# Fitting a nanobody to a helical face of a YciI protein

The site on this YciI family protein, from the Acinetobacter calcoaceticus/baumannii complex, mixes hydrophobic side chains with glutamates and glutamines. A binder must cover the nonpolar surface without stranding the polar groups beside it. Every structure and effect below comes from computational prediction, not measurement.

Target: MYVINLTYNKPMSEVNALFDVHIEWVQKYLDNGIFIAAGSKSPRNGGVILTKSIPSEELDQILMEDPYQQVADYLVINVDITLVNEGFSELNRI

Starting nanobody: QVQLQESGGGLVQAGGSLRLSCAASGSFTGPNSMGWYRQAPGKQREFVAISTSSVTYDAGSVKGRFTISRDNAKNTVYLQMNSLEPEDTAVYYCNVFYLKKDYWGQGTQVTVSA

A model of the two together, with the target as the first chain:
């Protein structure tokens, strides 16, 4: 599983200007099952995207499509999920 | 360094069309985006359209009326503007994002008369 941390590096006026098209990109990959979940951070200085395991080259191409490339820094964490609560067994080894 | 040259602005009647062009100097050897922003008098600059990798996005206010396209061989981005409305009146700026830097053109005026 990938955990993708976005941190804004531009004023919120610039971030907000791209919000709707960023959400289009997020929704595209939620709909095709590559993204598991996405949300805003608290405090709101960025967001987090959870993805299933895919080849790193494929992930890089997906991230380059994001309009937020202009306004955010990305930190990608690859996690091998091995311990899960029974109610969330679908996260195992995703 | 990237230098940008916009063209294609002007005066047009409501319902009309214009095509903006922006030629970028230099050669891009990695990921980049090219796009258009606009600024009307007394307003903040707003996003219009962007081409990122091989994917395009349009602002909701212009969706279905404006079309962004690129010619990578010429390092040129275009904005086809159809069904123009007086509220589209603004200075239109070309933007390139490359190697974590934004490059901006000087702008081209678009004026849509009722």
């Amino acid at each position: 599983m990938y955990v993708i941390n976005l941190t804004y590096n531009k004023p919120m006026s610039e971030v907000n200007a791209l919000f709707d098209v960023h959400i289009e990109w997020v929704q595209k990959y939620l709909d095709n099952g590559i993204f598991i979940a996405a949300g805003s951070k608290s405090p709101r200085n960025g967001g987090v995207i959870l993805t299933k395991s895919i080849p790193s080259e494929e992930l890089d191409q997906i991230l380059m499509e994001d309009p937020y490339q202009q306004v955010a820094d990305y930190l990608v964490i690859n996690v091998d999920i091995t311990l899960v609560n029974e109610g969330f067994s679908e996260l195992n080894r995703i | 360094q990237v230098q940008l040259q916009e063209s294609g602005g002007g005066l047009v009647q409501a319902g009309g069309s214009l095509r903006l062009s922006c030629a970028a100097s230099g050669s891009f050897t990695g990921p980049n985006s090219m796009g258009w922003y606009r600024q009307a008098p007394g307003k903040q600059r707003e996003f219009v359209a962007i081409s990122t990798s091989s994917v395009t996005y349009d602002a909701g206010s212009v969706k279905g009326r404006f079309t962004i396209s690129r010619d990578n061989a010429k390092n040129t981005v275009y904005l086809q503007m159809n069904s123009l409305e007086p509220e589209d009146t603004a200075v239109y700026y070309c933007n390139v994002f490359y190697l974590k830097k934004d490059y901006w053109g000087q702008g081209t005026q678009v004026t849509v008369s009722a």

Numbering runs sequentially along each chain and follows no antibody scheme. At the start, the binder's framework and CDR2 meet the target around Val21 and Glu65, CDR1 reaches target Met64, and CDR3 lies against target Gln69 and Gln70. Every mutation is in the binder, and each mutant is built from and compared with the incumbent, the best design so far.

## Ile50→Ser/Thr52→Asn/Val55→Arg/Tyr57→Pro

In CDR2, Ile50 grazes target Gln70, while Thr52, Val55 and Tyr57 all contact target Glu65. The mutant shows far poorer predicted binding. No reliable pose emerges, plausibly because so much of the contact surface changes at once.

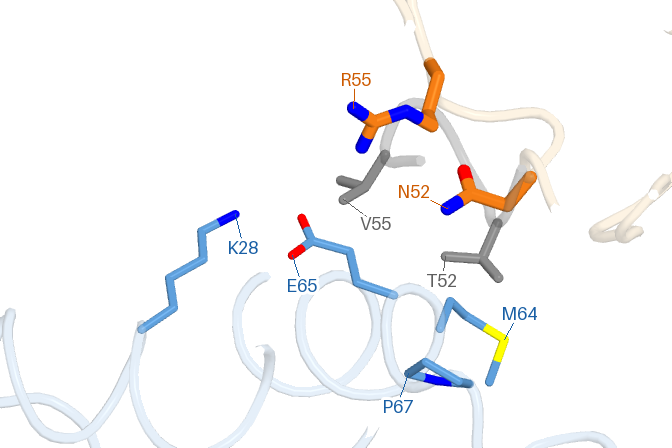
Thr52→Asn/Val55→Arg overlaid on the earlier pose near target Met64, Glu65 and Pro67, with old side chains gray, new ones orange and target residues blue. These views use one predicted model apiece and draw its polar contacts as dashes; the text goes by what most predictions agree on, which may be fewer bonds.

## Ile50→Leu

Here only Ile50, with its slight contact to target Gln70, changes. The result is a tighter predicted binder and becomes the incumbent. Leu50 rests on target Pro67, although binder Tyr37 loses its hydrogen bond to Gln70. Branching farther from the backbone probably lets leucine reach the nonpolar proline ring.

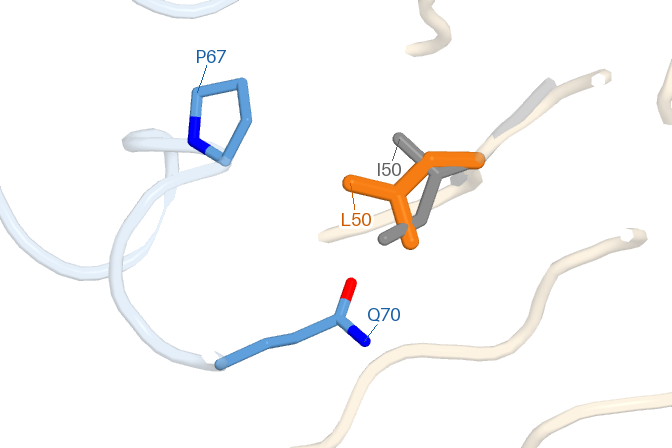
Ile50→Leu beside target Pro67 and Gln70.

## Tyr57→Asn/Asp58→Ser

Tyr57 lies against target Val21, Trp25 and Pro67 and hydrogen-bonds to the Glu65 backbone; Asp58 only brushes Val21. This mutant is expected to fall far short of the incumbent. Its placement is uncertain, and the missing aromatic ring is the likelier cause, though the mutations are not separated.

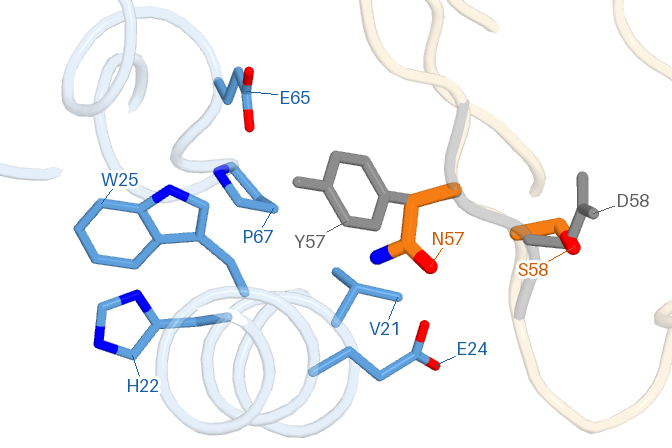
Tyr57→Asn/Asp58→Ser on the earlier pose, near target Val21, Trp25, Glu65 and Pro67.

## Phe97→Leu

Phe97 in CDR3 covers target Gln69 and Gln70. With leucine, the modelled binder holds the target much less firmly. Leu97 still meets both glutamines, so contacts alone do not explain the drop; a flat ring may suit their planar amides better.

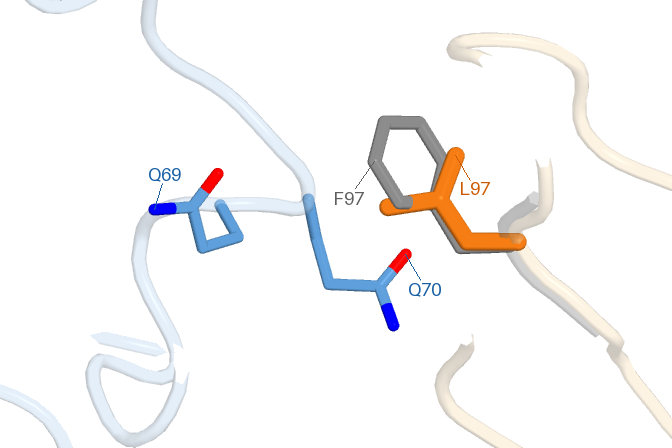
Phe97→Leu against target Gln69 and Gln70.

## Asp102→Ser

Asp102 in CDR3 forms a salt bridge with target Lys10. The mutation is predicted to be roughly affinity-neutral and is not kept. Ser102 has no lasting contact, while binder Tyr37 regains its bond to Gln70. The salt bridge appears dispensable.

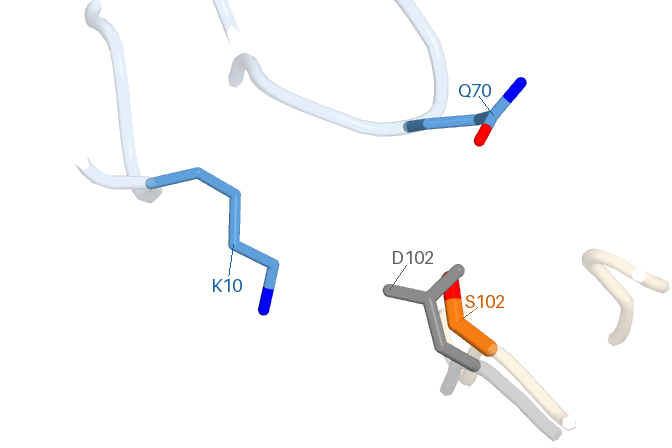
Asp102→Ser near target Lys10 and Gln70.

## Tyr57→Trp/Phe97→Asn/Lys100→Thr/Asp102→Gln

Both aromatic contacts change, along with the bridge to target Lys10 and Lys100, which skims target Gln69, Ala72 and Asp73. Predicted binding is far poorer, with no dependable pose. Tryptophan may be too bulky or asparagine too small, but blame cannot be assigned.

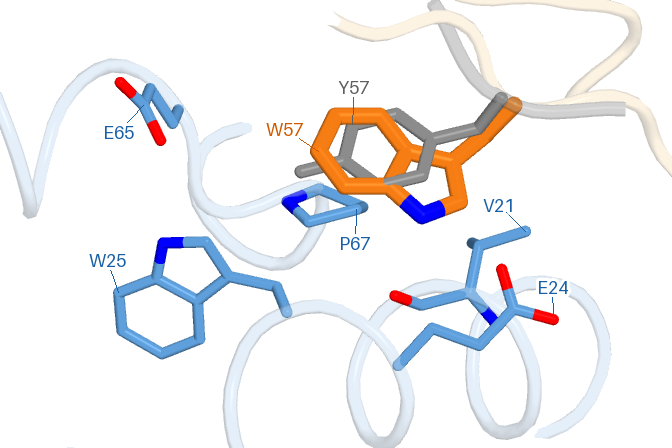
Tyr57→Trp among target Val21, Trp25, Glu65 and Pro67.

## Tyr57→Leu/Phe97→Tyr

Tyr57 sits by target Trp25 and Pro67, and Phe97 by the two target glutamines. The mutant is a far looser predicted binder and finds no convincing placement. Leucine lacks tyrosine's ring and hydroxyl, while the extra hydroxyl at 97 may not fit; either could be responsible.

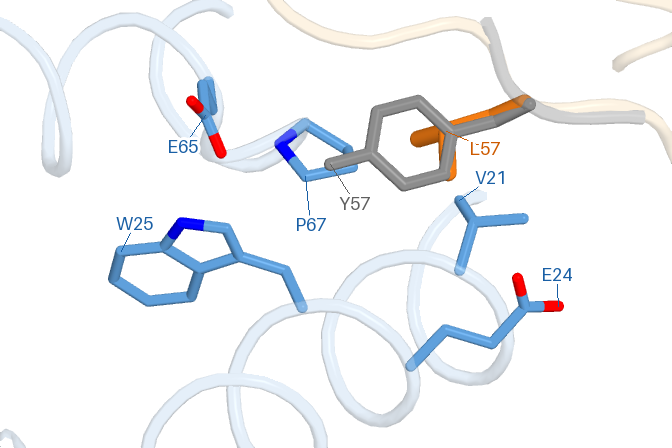
Tyr57→Leu on the earlier pose, near target Val21, Trp25, Glu65 and Pro67.

## Ser53→Gly/Asp58→Glu

These CDR2 residues make only glancing contacts, Ser53 with target Met64 and Glu65, and Asp58 with target Val21. The pair is expected to surpass the incumbent and is carried forward. Gly53 still brushes Met64, Glu58 brushes Val21, and binder Asp102 loses its salt bridge. These contacts do not explain the gain; glycine may relax the loop, but neither mutation is tested alone.

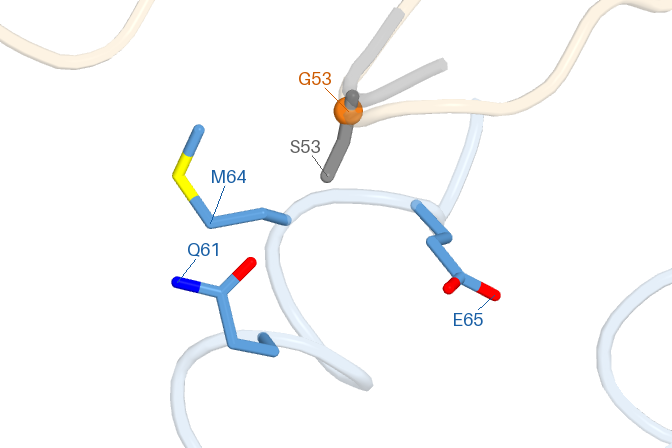
Ser53→Gly near target Gln61, Met64 and Glu65.

## Asn32→Tyr

Asn32 in CDR1 just reaches target Met64. With tyrosine, the modelled grip is about as firm, and the incumbent stays. Tyr32 finds no stable partner, and binder Thr52 loses a hydrogen bond it had formed with the Met64 backbone. Position 32 seems peripheral.

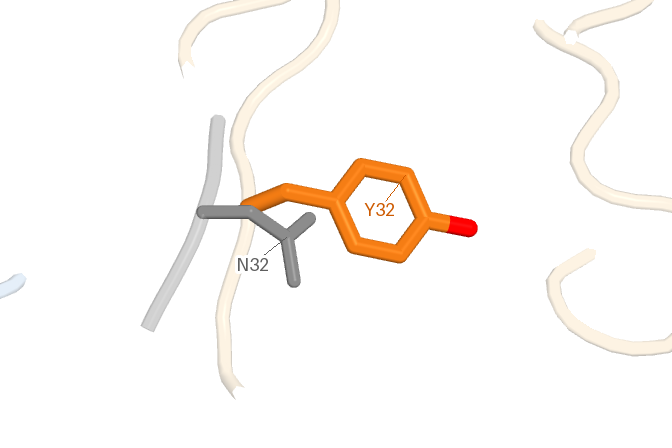
Asn32→Tyr, with no target residue close enough to draw.

## Phe97→Ile

The ring over target Gln69 and Gln70 gives way to a β-branched chain. The predicted effect is strongly affinity-reducing. Ile97 keeps only Gln70. Binder Ser33 and Leu50 gain contacts with Gln70 and the Asp102 salt bridge returns, but these apparently cannot replace the ring.

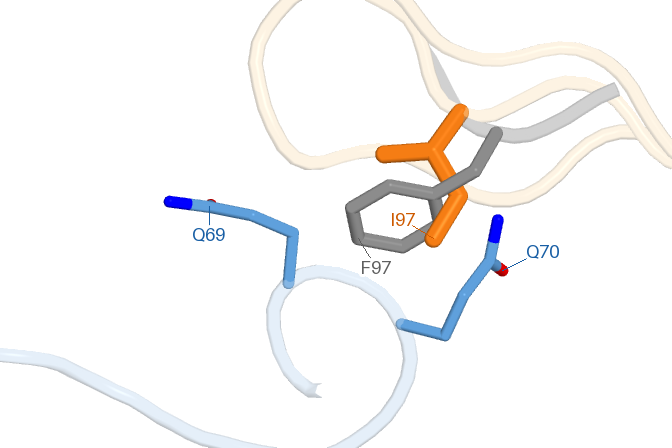
Phe97→Ile beside target Gln69 and Gln70.

## Phe97→Thr

The same glutamine-covering ring becomes a small polar side chain. This mutant shows far poorer computed binding. Thr97 hardly reaches target Gln70, and gaining the Ser33 hydrogen bond and Asp102 salt bridge does not compensate. As with leucine and isoleucine, the missing broad, flat surface is the likely cause.

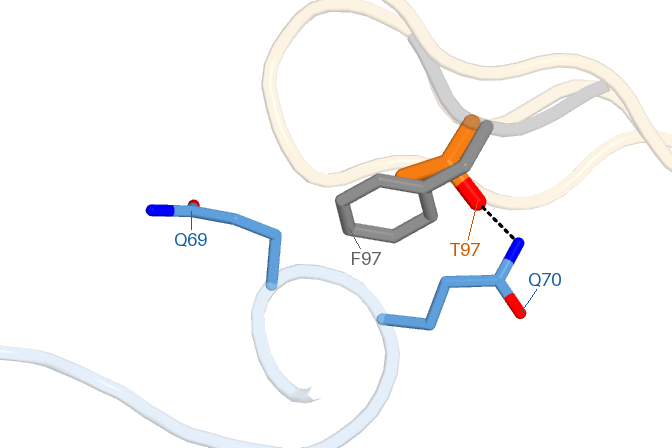
Phe97→Thr beside target Gln69 and Gln70.

## Leu50→Phe

Leu50 rests on target Pro67. Phenylalanine gives a far looser predicted binder. No trustworthy pose remains, suggesting that this space fits leucine but not a larger, rigid ring.

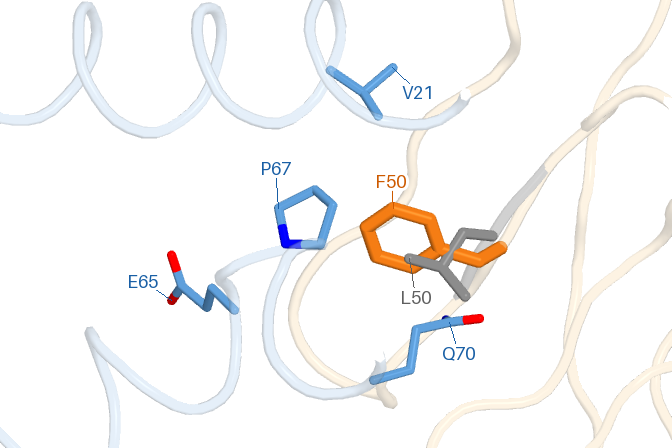
Leu50→Phe on the earlier pose, near target Val21, Pro67 and Gln70.

## Leu50→Ile/Gly53→Lys/Val55→Ile/Glu58→Pro

Leu50 and Val55 lie against target Pro67 and Glu65, while Gly53 and Glu58 graze target Met64 and Val21. The mutant is expected to fall well below the incumbent. Lys53 hydrogen-bonds to target Gln61 and leans on Met64, Ile55 keeps Glu65, and binder Thr52 moves its hydrogen bond from the Met64 backbone to that of Glu65. Ile50, however, scarcely reaches Pro67. That weakened packing may contribute, as may backbone strain from Pro58.

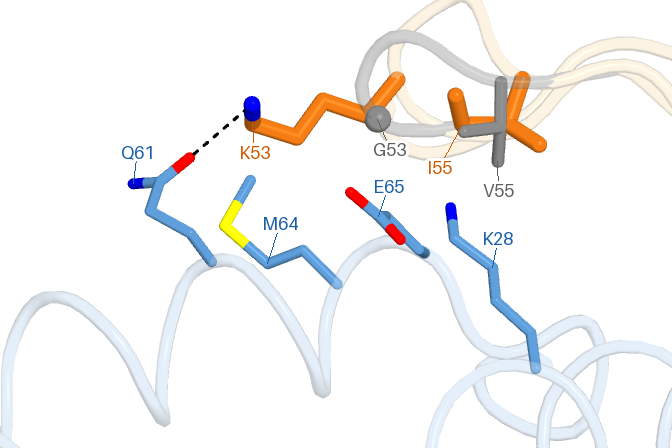
Gly53→Lys/Val55→Ile near target Gln61, Met64 and Glu65.

## Pro31→Asn/Leu50→Arg

Pro31 in CDR1 contacts target Met64, and Leu50 contacts target Pro67. With both replaced, the predicted hold is far weaker and the pose unresolved. Two nonpolar contacts turn polar, and burying arginine's charge could be especially costly.

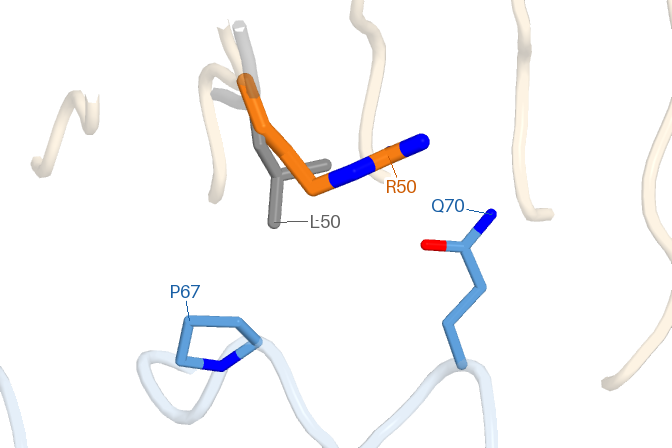
Leu50→Arg near target Pro67 and Gln70.

## Asp102→Glu

Asp102 now only skims target Lys10 and Gln70. Lengthening it is predicted to be strongly affinity-reducing. Glu102 makes the same faint contacts, which leaves the loss unexplained.

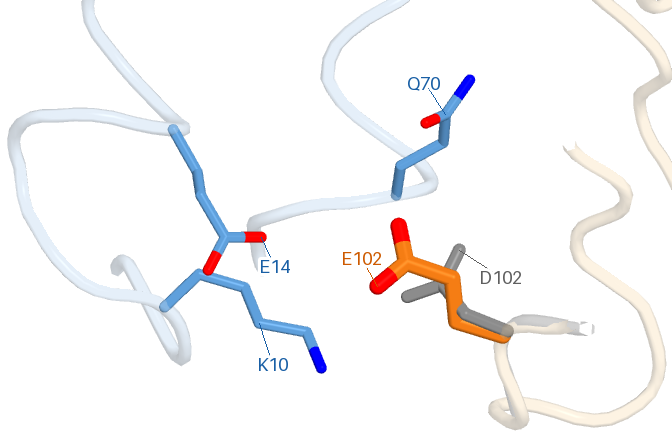
Asp102→Glu near target Lys10, Glu14 and Gln70.

## Asn32→Tyr/Ser54→Asn/Leu99→Asn/Asp102→Ser

Asn32 grazes target Met64 and Asp102 grazes target Lys10 and Gln70; Ser54 in CDR2 and Leu99 in CDR3 have no consistent partner. The mutant shows better predicted binding and becomes the incumbent. None of the new residues contacts the target steadily, so any benefit is presumably indirect. Asn32→Tyr and Asp102→Ser were each about neutral alone, but that does not single out either new asparagine.

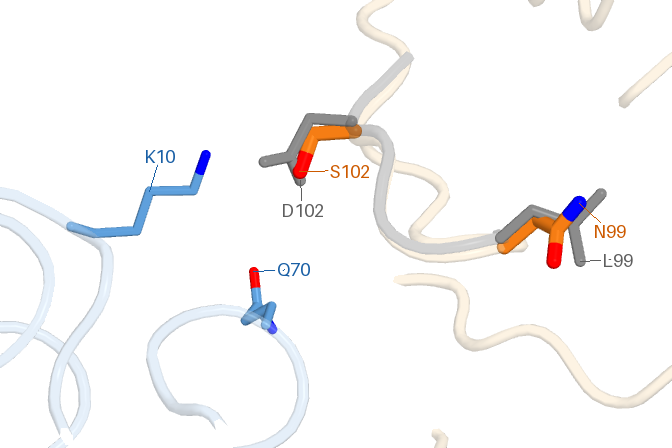
Asp102→Ser/Leu99→Asn near target Lys10 and Gln70.

## Gly53→Asn/Tyr57→Asp

Gly53 brushes target Met64 and Glu65, while Tyr57 retains its packing and backbone hydrogen bond. The result is a far looser predicted binder with no settled pose. Aspartate would bring a negative charge to a hydrophobic patch flanked by target glutamates, though Asn53 may also contribute.

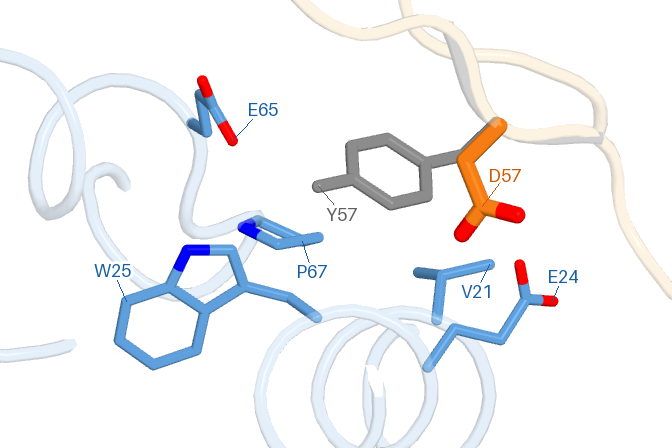
Tyr57→Asp on the earlier pose, near target Val21, Glu24, Trp25 and Glu65.

## Tyr57→Ser/Glu58→Pro

Tyr57 spans target Val21, Trp25 and Pro67, with Glu58 at the edge of Val21. This mutant is expected to trail the incumbent by a wide margin, and it cannot be placed reliably. Serine keeps a hydroxyl but probably lacks the reach and surface, while proline may distort the backbone.

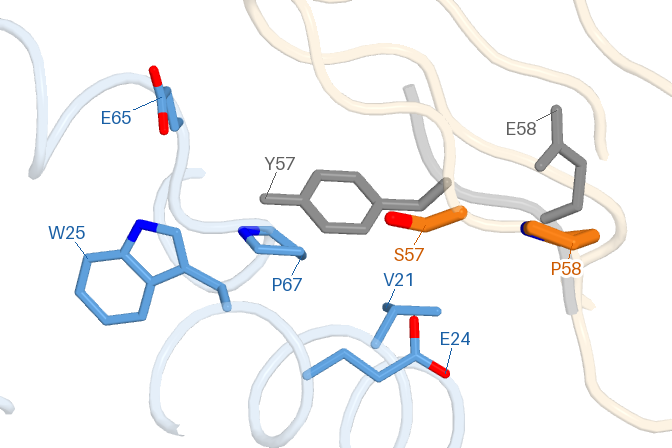
Tyr57→Ser/Glu58→Pro near target Val21, Trp25, Glu65 and Pro67.

## Lys100→Ile

Lys100 in CDR3 lightly touches the target strand at Ala72 and Asp73. With isoleucine, the modelled binder holds less firmly, and the incumbent stays. Ile100 makes no persistent contact, although binder Thr52 gains a hydrogen bond to target Gln69. The lysine's charge may offer a loose attraction to Asp73.

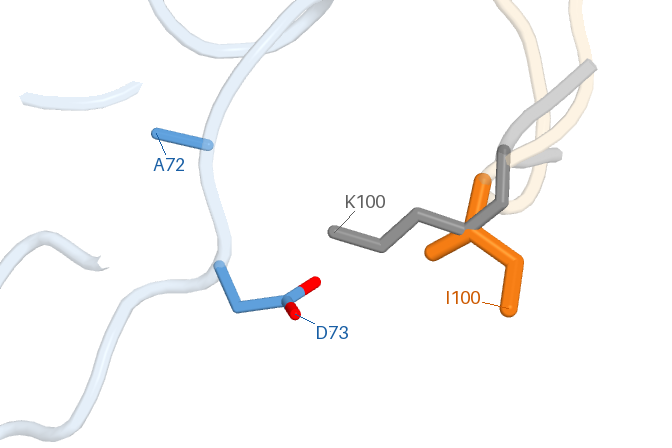
Lys100→Ile near target Ala72 and Asp73.

## The resulting design

The best design carries Asn32→Tyr/Ile50→Leu/Ser53→Gly/Ser54→Asn/Asp58→Glu/Leu99→Asn/Asp102→Ser. It is predicted to bind far better than the start, with a confidently modelled interface.

Final nanobody: QVQLQESGGGLVQAGGSLRLSCAASGSFTGPYSMGWYRQAPGKQREFVALSTGNVTYEAGSVKGRFTISRDNAKNTVYLQMNSLEPEDTAVYYCNVFYNKKSYWGQGTQVTVSA

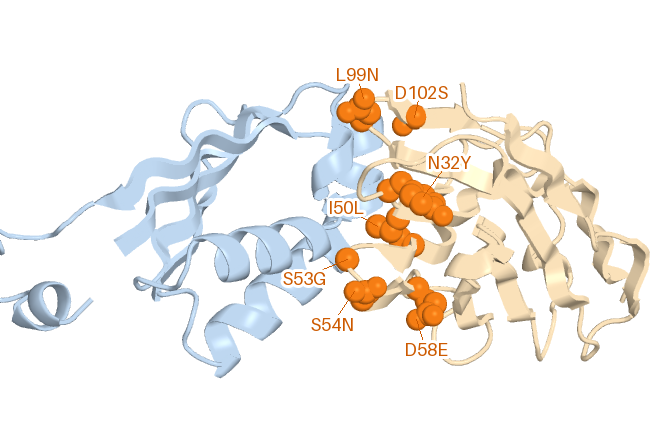
The final complex, with the target pale blue, the binder pale orange and side chains that differ from the start as orange spheres.

## What this target wants

The predictions favor two aromatic anchors with a leucine between them. Binder Tyr57 covers target Val21, Trp25 and Pro67 and hydrogen-bonds to the Glu65 backbone; every mutant lacking it fares far worse, though it is never changed alone. Binder Phe97 covers target Gln69 and Gln70, where leucine, isoleucine and threonine each fall well short. At binder position 50, leucine fits target Pro67 better than isoleucine or phenylalanine.

Around this core, binder Pro31 meets target Met64, Thr52 bonds to the Met64 backbone, and Thr52 and Val55 lie against Glu65. From the framework, Phe47 covers target Ala17, Leu18 and Val21, Tyr37 hydrogen-bonds to Gln70, and Lys63 pairs with Glu24; these framework contacts go untested.

At the binder's rim, the models favor Gly53 together with Glu58, and lysine over isoleucine at 100. They tolerate serine at 102 but disfavor glutamate. Above all, they argue against shrinking either aromatic, crowding position 50, or trading core packing for extra polar contacts.